# Fitting a nanobody to a helix and its neighboring strands

A phenylalanine sits on a helix of the DUF6894 domain-containing protein from Sphingomonas, with a glutamate a turn to one side and a histidine a turn to the other. That helix and the nearby strands formed the target site for a nanobody. All structures and binding outcomes here were computed, not measured.

Target: MLRYFFYIRDGQTFVDLQGTELADIHAAKREAVQFAGHLLSDQPDTAWDGTKWVLRVTDANDLTLFSLTFFATDGAVNCH

Starting nanobody: EVQLVESGGGLVQAGGSLRLSCVASGITLSGNYLAWYRQPPGNERDWVATIYNNIILYADSVKGRFTVSRDNAKNTLYLQMNSLEPEDTATYYCWDGTNKIWGQGTLVTVSS

Folding the sequences together gives this model.
């Protein structure tokens, strides 16, 4: 069991002071995707405001283990 | 039948404190994506705070003044509001994003 810390949007840092104990990094990645899905579902307009949405996950020493990045791109205006 | 019921709203003087409760029935809140929103009179619903497992997020306007917590034994989400300002006047709603359920709301009025 390791403790994983979740941070959202580097420009609007949310600090996870307690962390969450999870079995392994695979479990942490699943939790990160589930959490990101809830945030995006809650605030769907933020995906289109032109800012990358980043969820950063660290260990207890602030070592970045992985991150999720979301951004939206208009396809219709970029025809070939 | 799944319900969220908020309580604890009322009239309070600026600088005062209130504790809001959101009691769930028909579902278990543990592990769910839970949030508090507020709707000032005549305005859109604004995000206040989120709790998911041990991850807690606050809107900048309430950071340091509001505290969200959850009591799994009572199946209840709490919002402790301190140092209240007139701008905090709103109807406060709890939200379960896992089940997509809103509460009915509880009115908080902060007078100067």

Numbering runs sequentially along each chain, without an antibody scheme. Every substitution was made in the binder, starting from the best design so far.

## 1. Positions 33, 54, 58 and 95

Put simply, tyrosine 33 to lysine, asparagine 54 to glutamine, tyrosine 58 to tryptophan and tryptophan 95 to arginine loosened predicted binding. The binder's Tyr33 (CDR1) had packed against the target helix at Phe35, His38, Leu39 and Asp42; both it and Trp95 (CDR3) had hydrogen-bonded to that aspartate. The variant had no reliable pose, despite offering the acid new positive charges.

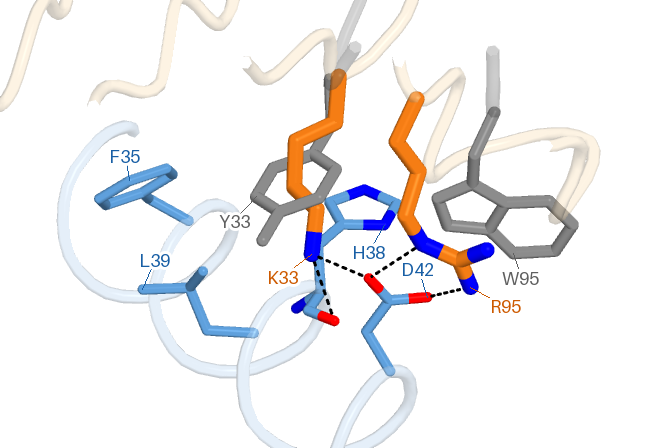
Tyrosine 33 to lysine and tryptophan 95 to arginine, with old side chains gray, new ones orange, and target Phe35, His38, Leu39 and Asp42 blue. Throughout, dashed lines are the polar contacts of just the one model drawn; the text follows the consensus of the predictions, so the two can differ.

## 2. Positions 52, 53 and 56

Tyrosine 52 to phenylalanine, asparagine 53 to threonine and isoleucine 56 to threonine, all in CDR2, shifted predicted binding unfavorably. The binder's Tyr52 and Asn53 had both hydrogen-bonded to target Glu31. Losing their hydroxyl and amide may explain why the placement became uncertain.

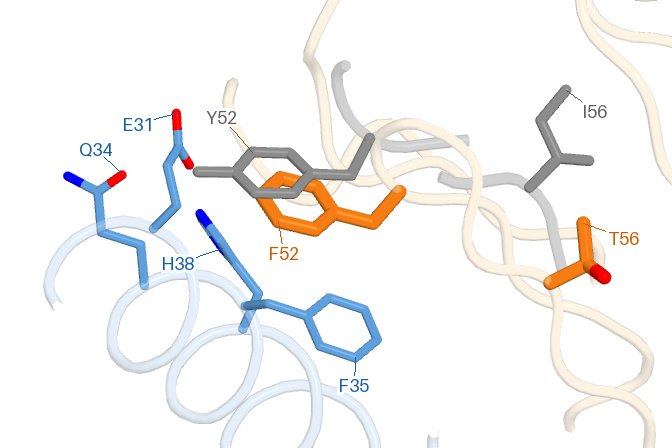
Tyrosine 52 to phenylalanine and isoleucine 56 to threonine, with target Glu31, Gln34, Phe35 and His38.

## 3. Positions 33, 55 and 57

Next came tyrosine 33 to phenylalanine, isoleucine 55 to valine and leucine 57 to phenylalanine. Predicted affinity worsened. The binder's Ile55 had rested on target Phe6 and Phe35, and Leu57 on target Ile8 and Phe14. The replacements were all hydrophobic, yet no dependable pose emerged, suggesting that shape or Tyr33's hydroxyl mattered.

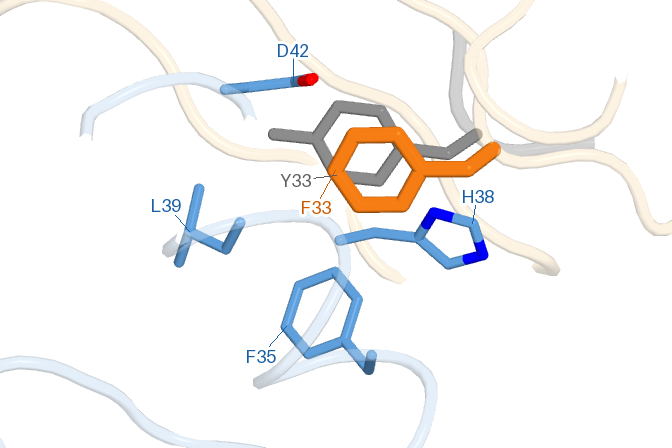
Tyrosine 33 to phenylalanine, with target Phe35, His38, Leu39 and Asp42.

## 4. Positions 52, 53, 55 and 95

All told, tyrosine 52 to isoleucine, asparagine 53 to histidine, isoleucine 55 to glycine and tryptophan 95 to asparagine weakened modelled binding. Residues touching target Glu31, Phe35 and Asp42 changed together, so the unresolved pose could not be traced to any one.

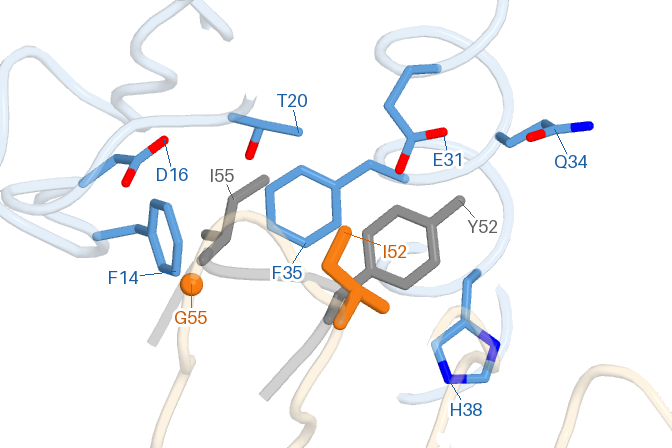
Tyrosine 52 to isoleucine and isoleucine 55 to glycine, with target residues including Phe14, Glu31 and Phe35.

## 5. Position 52

After tyrosine 52 to threonine, the binder was predicted to hold on more loosely. It could no longer be placed with confidence. Threonine kept a hydroxyl but probably lacked the reach to touch target Glu31 while covering Phe35.

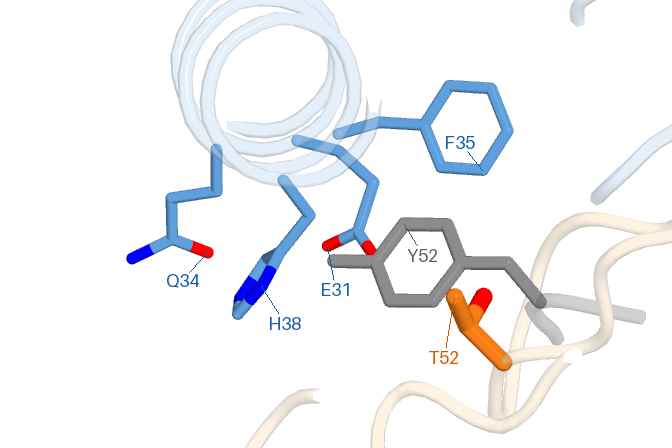
Tyrosine 52 to threonine, with target Glu31, Gln34, Phe35 and His38.

## 6. Positions 33, 52, 55 and 58

With tyrosine 33 to arginine, tyrosine 52 to leucine, isoleucine 55 to methionine and tyrosine 58 to glutamate, predicted recognition deteriorated. No trustworthy pose remained. Losing both aromatic rings that had met target Phe35 was a plausible cause.

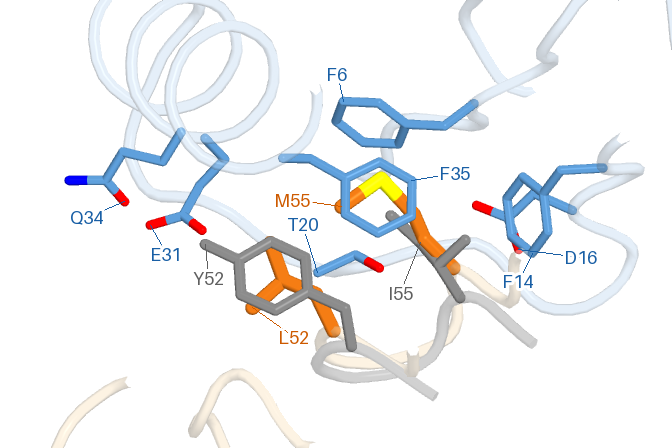
Isoleucine 55 to methionine and tyrosine 52 to leucine, with target residues including Phe6, Glu31 and Phe35.

## 7. Position 52

Put simply, tyrosine 52 to aspartate made the binder stick less tightly in the prediction. Its position on the target was uncertain. Like threonine, aspartate lacked a ring to lay against target Phe35, and its charge may also have repelled Glu31.

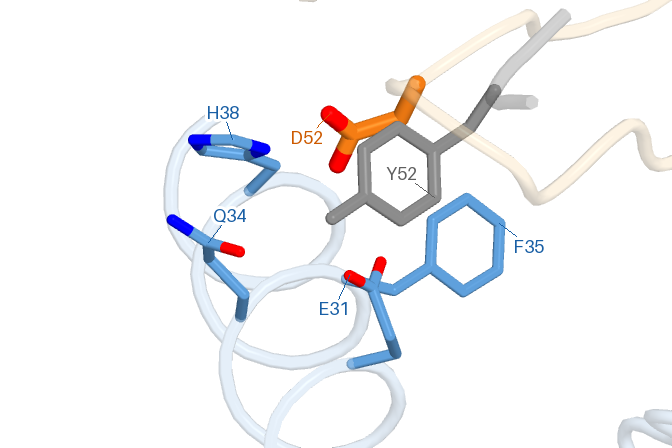
Tyrosine 52 to aspartate, with target Glu31, Gln34, Phe35 and His38.

## 8. Position 57

Leucine 57 to lysine, placed in the best design so far, moved computed binding unfavorably. The variant found no settled pose. Leucine had packed against target Ile8 and Phe14, nonpolar strand residues that would likely compensate poorly for burying a charge.

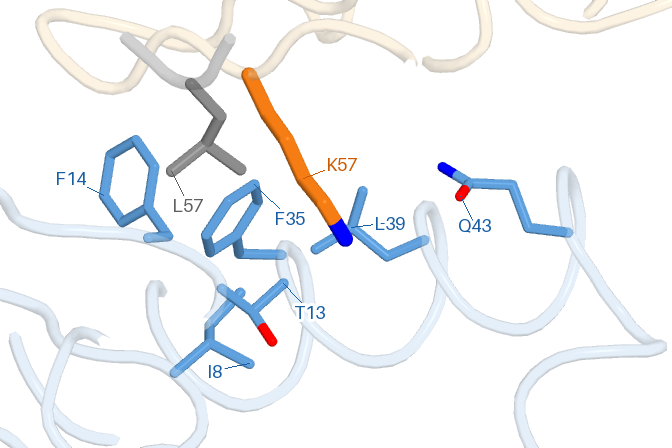
Leucine 57 to lysine, with target residues including Ile8, Phe14 and Phe35.

## 9. Positions 54, 55, 57 and 100

This step combined asparagine 54 to aspartate, isoleucine 55 to proline, leucine 57 to tyrosine and lysine 100 to glycine. Predicted affinity fell. The binder's Asn54 had hydrogen-bonded to the target's Gly19 backbone, and Lys100 to target Ser41. Proline may also have distorted CDR2, but the pose was too uncertain to tell.

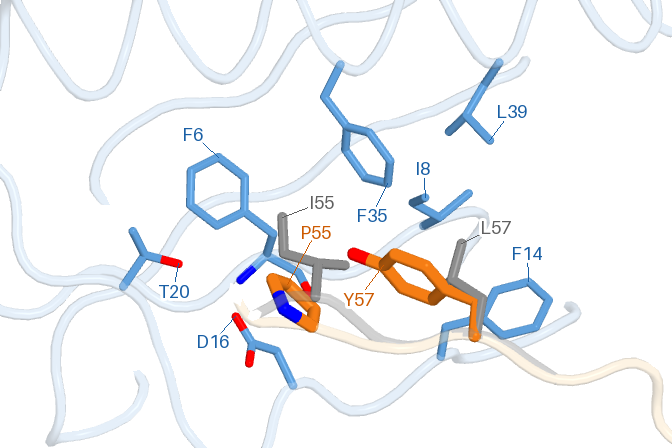
Leucine 57 to tyrosine and isoleucine 55 to proline, laid onto the earlier design's pose, with target residues including Phe6, Ile8, Phe14 and Phe35.

## 10. Positions 55, 58 and 97

All told, the variant with isoleucine 55 to leucine, tyrosine 58 to valine and glycine 97 to alanine was predicted to bind about the same. Leu55 stayed on target Phe35 and traded Phe6 for Phe14. Ala97 leaned on target His38, while Val58 made no lasting contact. The starting design remained the best so far.

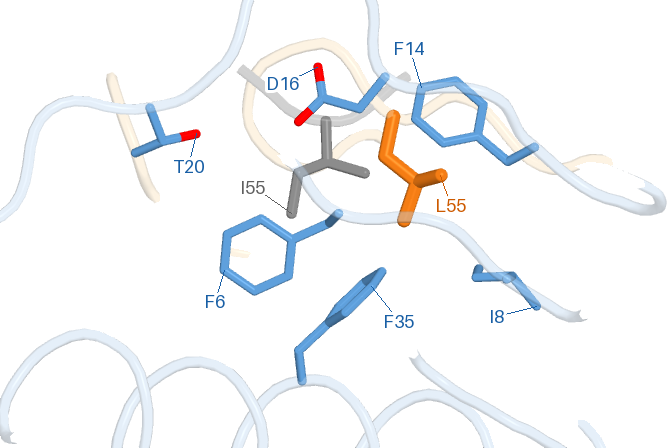
Isoleucine 55 to leucine, with target residues including Phe6, Phe14 and Phe35.

## 11. Position 54

After asparagine 54 to threonine, the modelled binder held on more tightly. It exchanged the hydrogen bond to target Gly19 for packing against Gln18. The binder's framework Trp47 also gained contact with target Asp42, and Leu57 with target Leu39, suggesting that the compact, branched threonine allowed a closer fit. This substitution was carried forward.

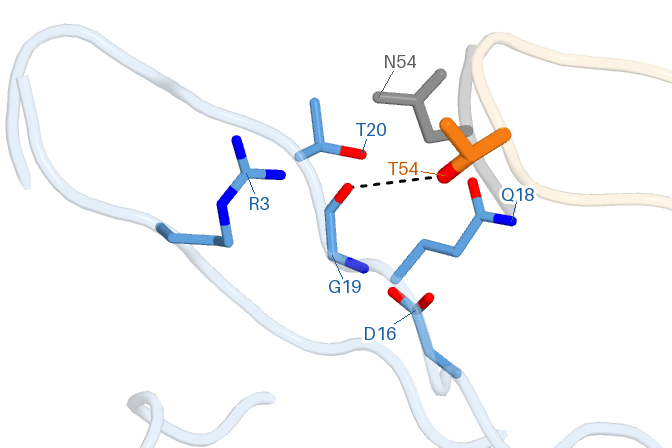
Asparagine 54 to threonine, with target residues including Gln18, Gly19 and Thr20.

## 12. Position 97

With glycine 97 to histidine, predicted recognition deteriorated sharply. This CDR3 glycine had only grazed target His38, and the variant had no convincing pose. Perhaps this version of the interface lacked room for a ring.

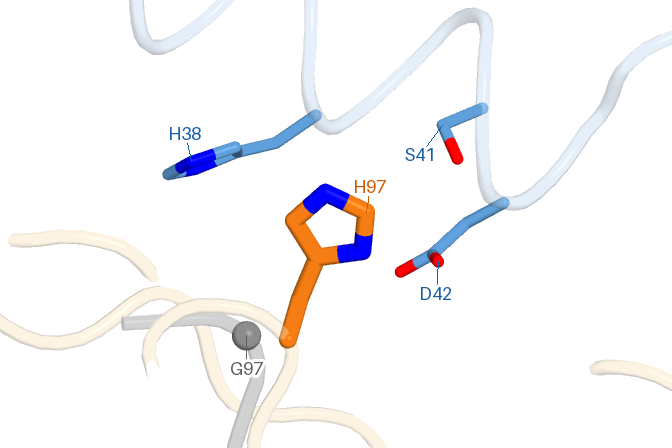
Glycine 97 to histidine, with target His38, Ser41 and Asp42.

## 13. Positions 33, 56, 97 and 98

Put simply, tyrosine 33 to isoleucine, isoleucine 56 to valine, glycine 97 to leucine and threonine 98 to alanine made predicted binding far weaker. Of the original residues, only Tyr33 had made substantial contact. Isoleucine could not reproduce its hydrogen bond to target Asp42, one possible reason no clear pose emerged.

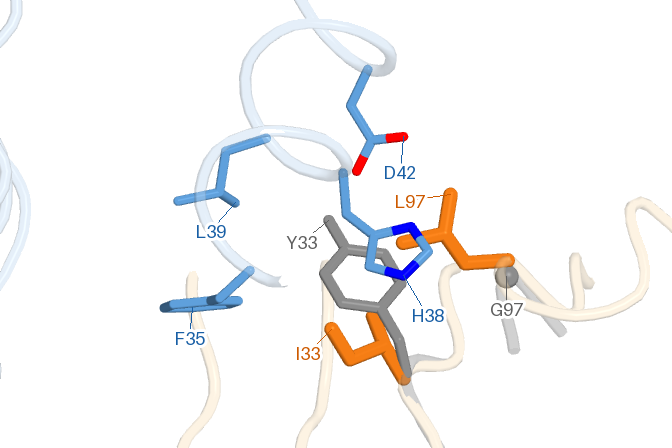
Tyrosine 33 to isoleucine and glycine 97 to leucine, laid onto the earlier design's pose, with target Phe35, His38, Leu39 and Asp42.

## 14. Positions 33, 58 and 59

Tyrosine 33 to histidine, tyrosine 58 to valine and alanine 59 to leucine gave a large favorable shift in predicted binding. The pose moved. The smaller His33 kept target His38 and the hydrogen bond to Asp42, but left Phe35 and Leu39. Val58 formed a backbone-to-backbone hydrogen bond with target Val15, as pairing strands do, and Leu59 packed against target Gln12 and Phe14. The binder's Trp47 moved onto target Ile8 and Phe14.

Val58 had formed no such bond in step 10, so the pairing probably depended on its surroundings. All three substitutions were kept, with the credit unassigned.

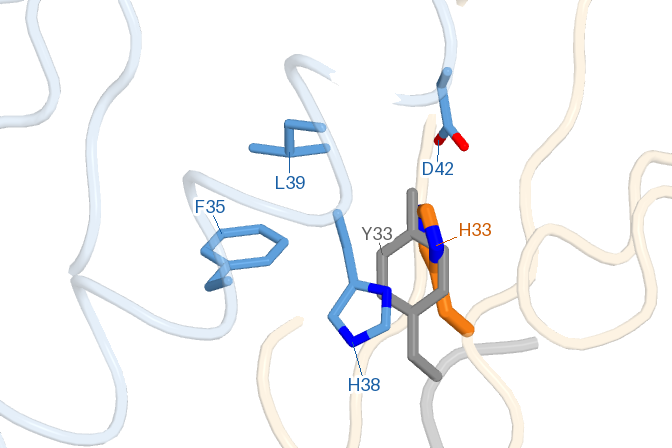
Tyrosine 33 to histidine, with target Phe35, His38, Leu39 and Asp42.

## 15. Positions 31, 33, 54 and 55

Next came glycine 31 to asparagine, histidine 33 to tyrosine, threonine 54 to asparagine and isoleucine 55 to arginine. Predicted affinity dropped steeply. Tyr33 matched histidine's contacts, and Asn31 made no stable ones. However, Asn54 lost the hydrogen bonds that Thr54 had by now formed with target Thr20. Arg55 gained a salt bridge to target Glu31 but left Phe35, and the new charge pair apparently could not offset the losses.

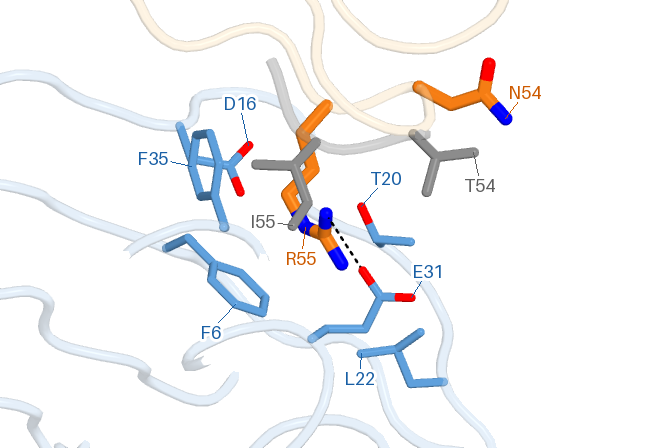
Isoleucine 55 to arginine and threonine 54 to asparagine, with target residues including Phe6, Thr20, Glu31 and Phe35.

## 16. Positions 31, 56, 58 and 97

All told, glycine 31 to threonine, isoleucine 56 to histidine, valine 58 to tyrosine and glycine 97 to histidine strengthened predicted binding. Thr31 had no regular partner, His56 packed against target Gln18, and Tyr58 preserved the backbone bond to target Val15. His97 packed against and hydrogen-bonded to target His38 and Asp42, while the binder's His33 lost its bond to that aspartate.

Histidine 97 had fared badly in step 12; the shifted pose or the smaller residue at binder position 33 may have made room. All four substitutions were carried forward.

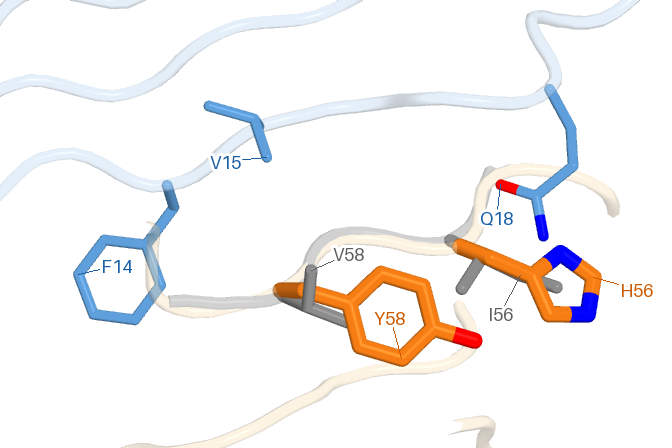
Isoleucine 56 to histidine and valine 58 to tyrosine, with target Phe14, Val15 and Gln18.

## 17. Position 50

After threonine 50 to isoleucine, the binder was expected to hold on about as tightly. The larger side chain kept target Phe35 and reached Leu39, but the binder's Leu57 lost target Val15. The changes may have cancelled, and threonine stayed.

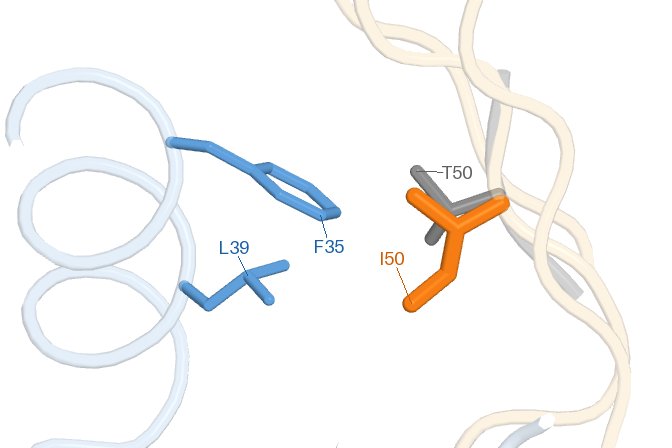
Threonine 50 to isoleucine, with target Phe35 and Leu39.

## What this target wants

The best design overall came from step 16, with a confidently modelled interface and far better predicted binding than the start.

Final nanobody: EVQLVESGGGLVQAGGSLRLSCVASGITLSTNHLAWYRQPPGNERDWVATIYNTIHLYLDSVKGRFTVSRDNAKNTLYLQMNSLEPEDTATYYCWDHTNKIWGQGTLVTVSS

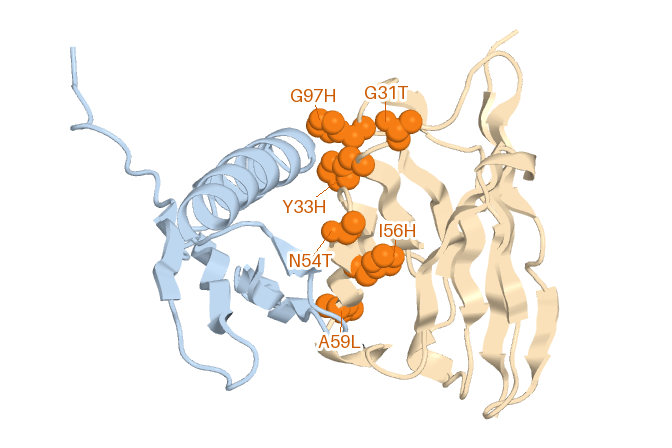
The final complex, with the target pale blue, the binder pale orange, and side chains that differ from the start as orange spheres.

The predictions favored hydrophobic cover for target Phe6, Ile8, Phe14 and Phe35, supplied by the binder's Trp47, Tyr52, Ile55, Leu57 and Leu59. Position 52 seemed to need its aromatic tyrosine, and positions 55 and 57 suited branched aliphatic side chains.

Around that core, they favored hydrogen bonding: binder Asn53 to target Glu31, Thr54 to target Thr20, His33 and His97 to target His38, and Trp95 and His97 to target Asp42. The backbones of binder positions 58 and 60 paired with target Val15 and Thr13, and position 58 accepted either valine or tyrosine.

The predictions argued against small polar residues at binder position 52, a charge at 57, and probably one at 55. Histidine at 97 was best avoided on its own, and appeared in an improved design only after the surrounding interface had changed.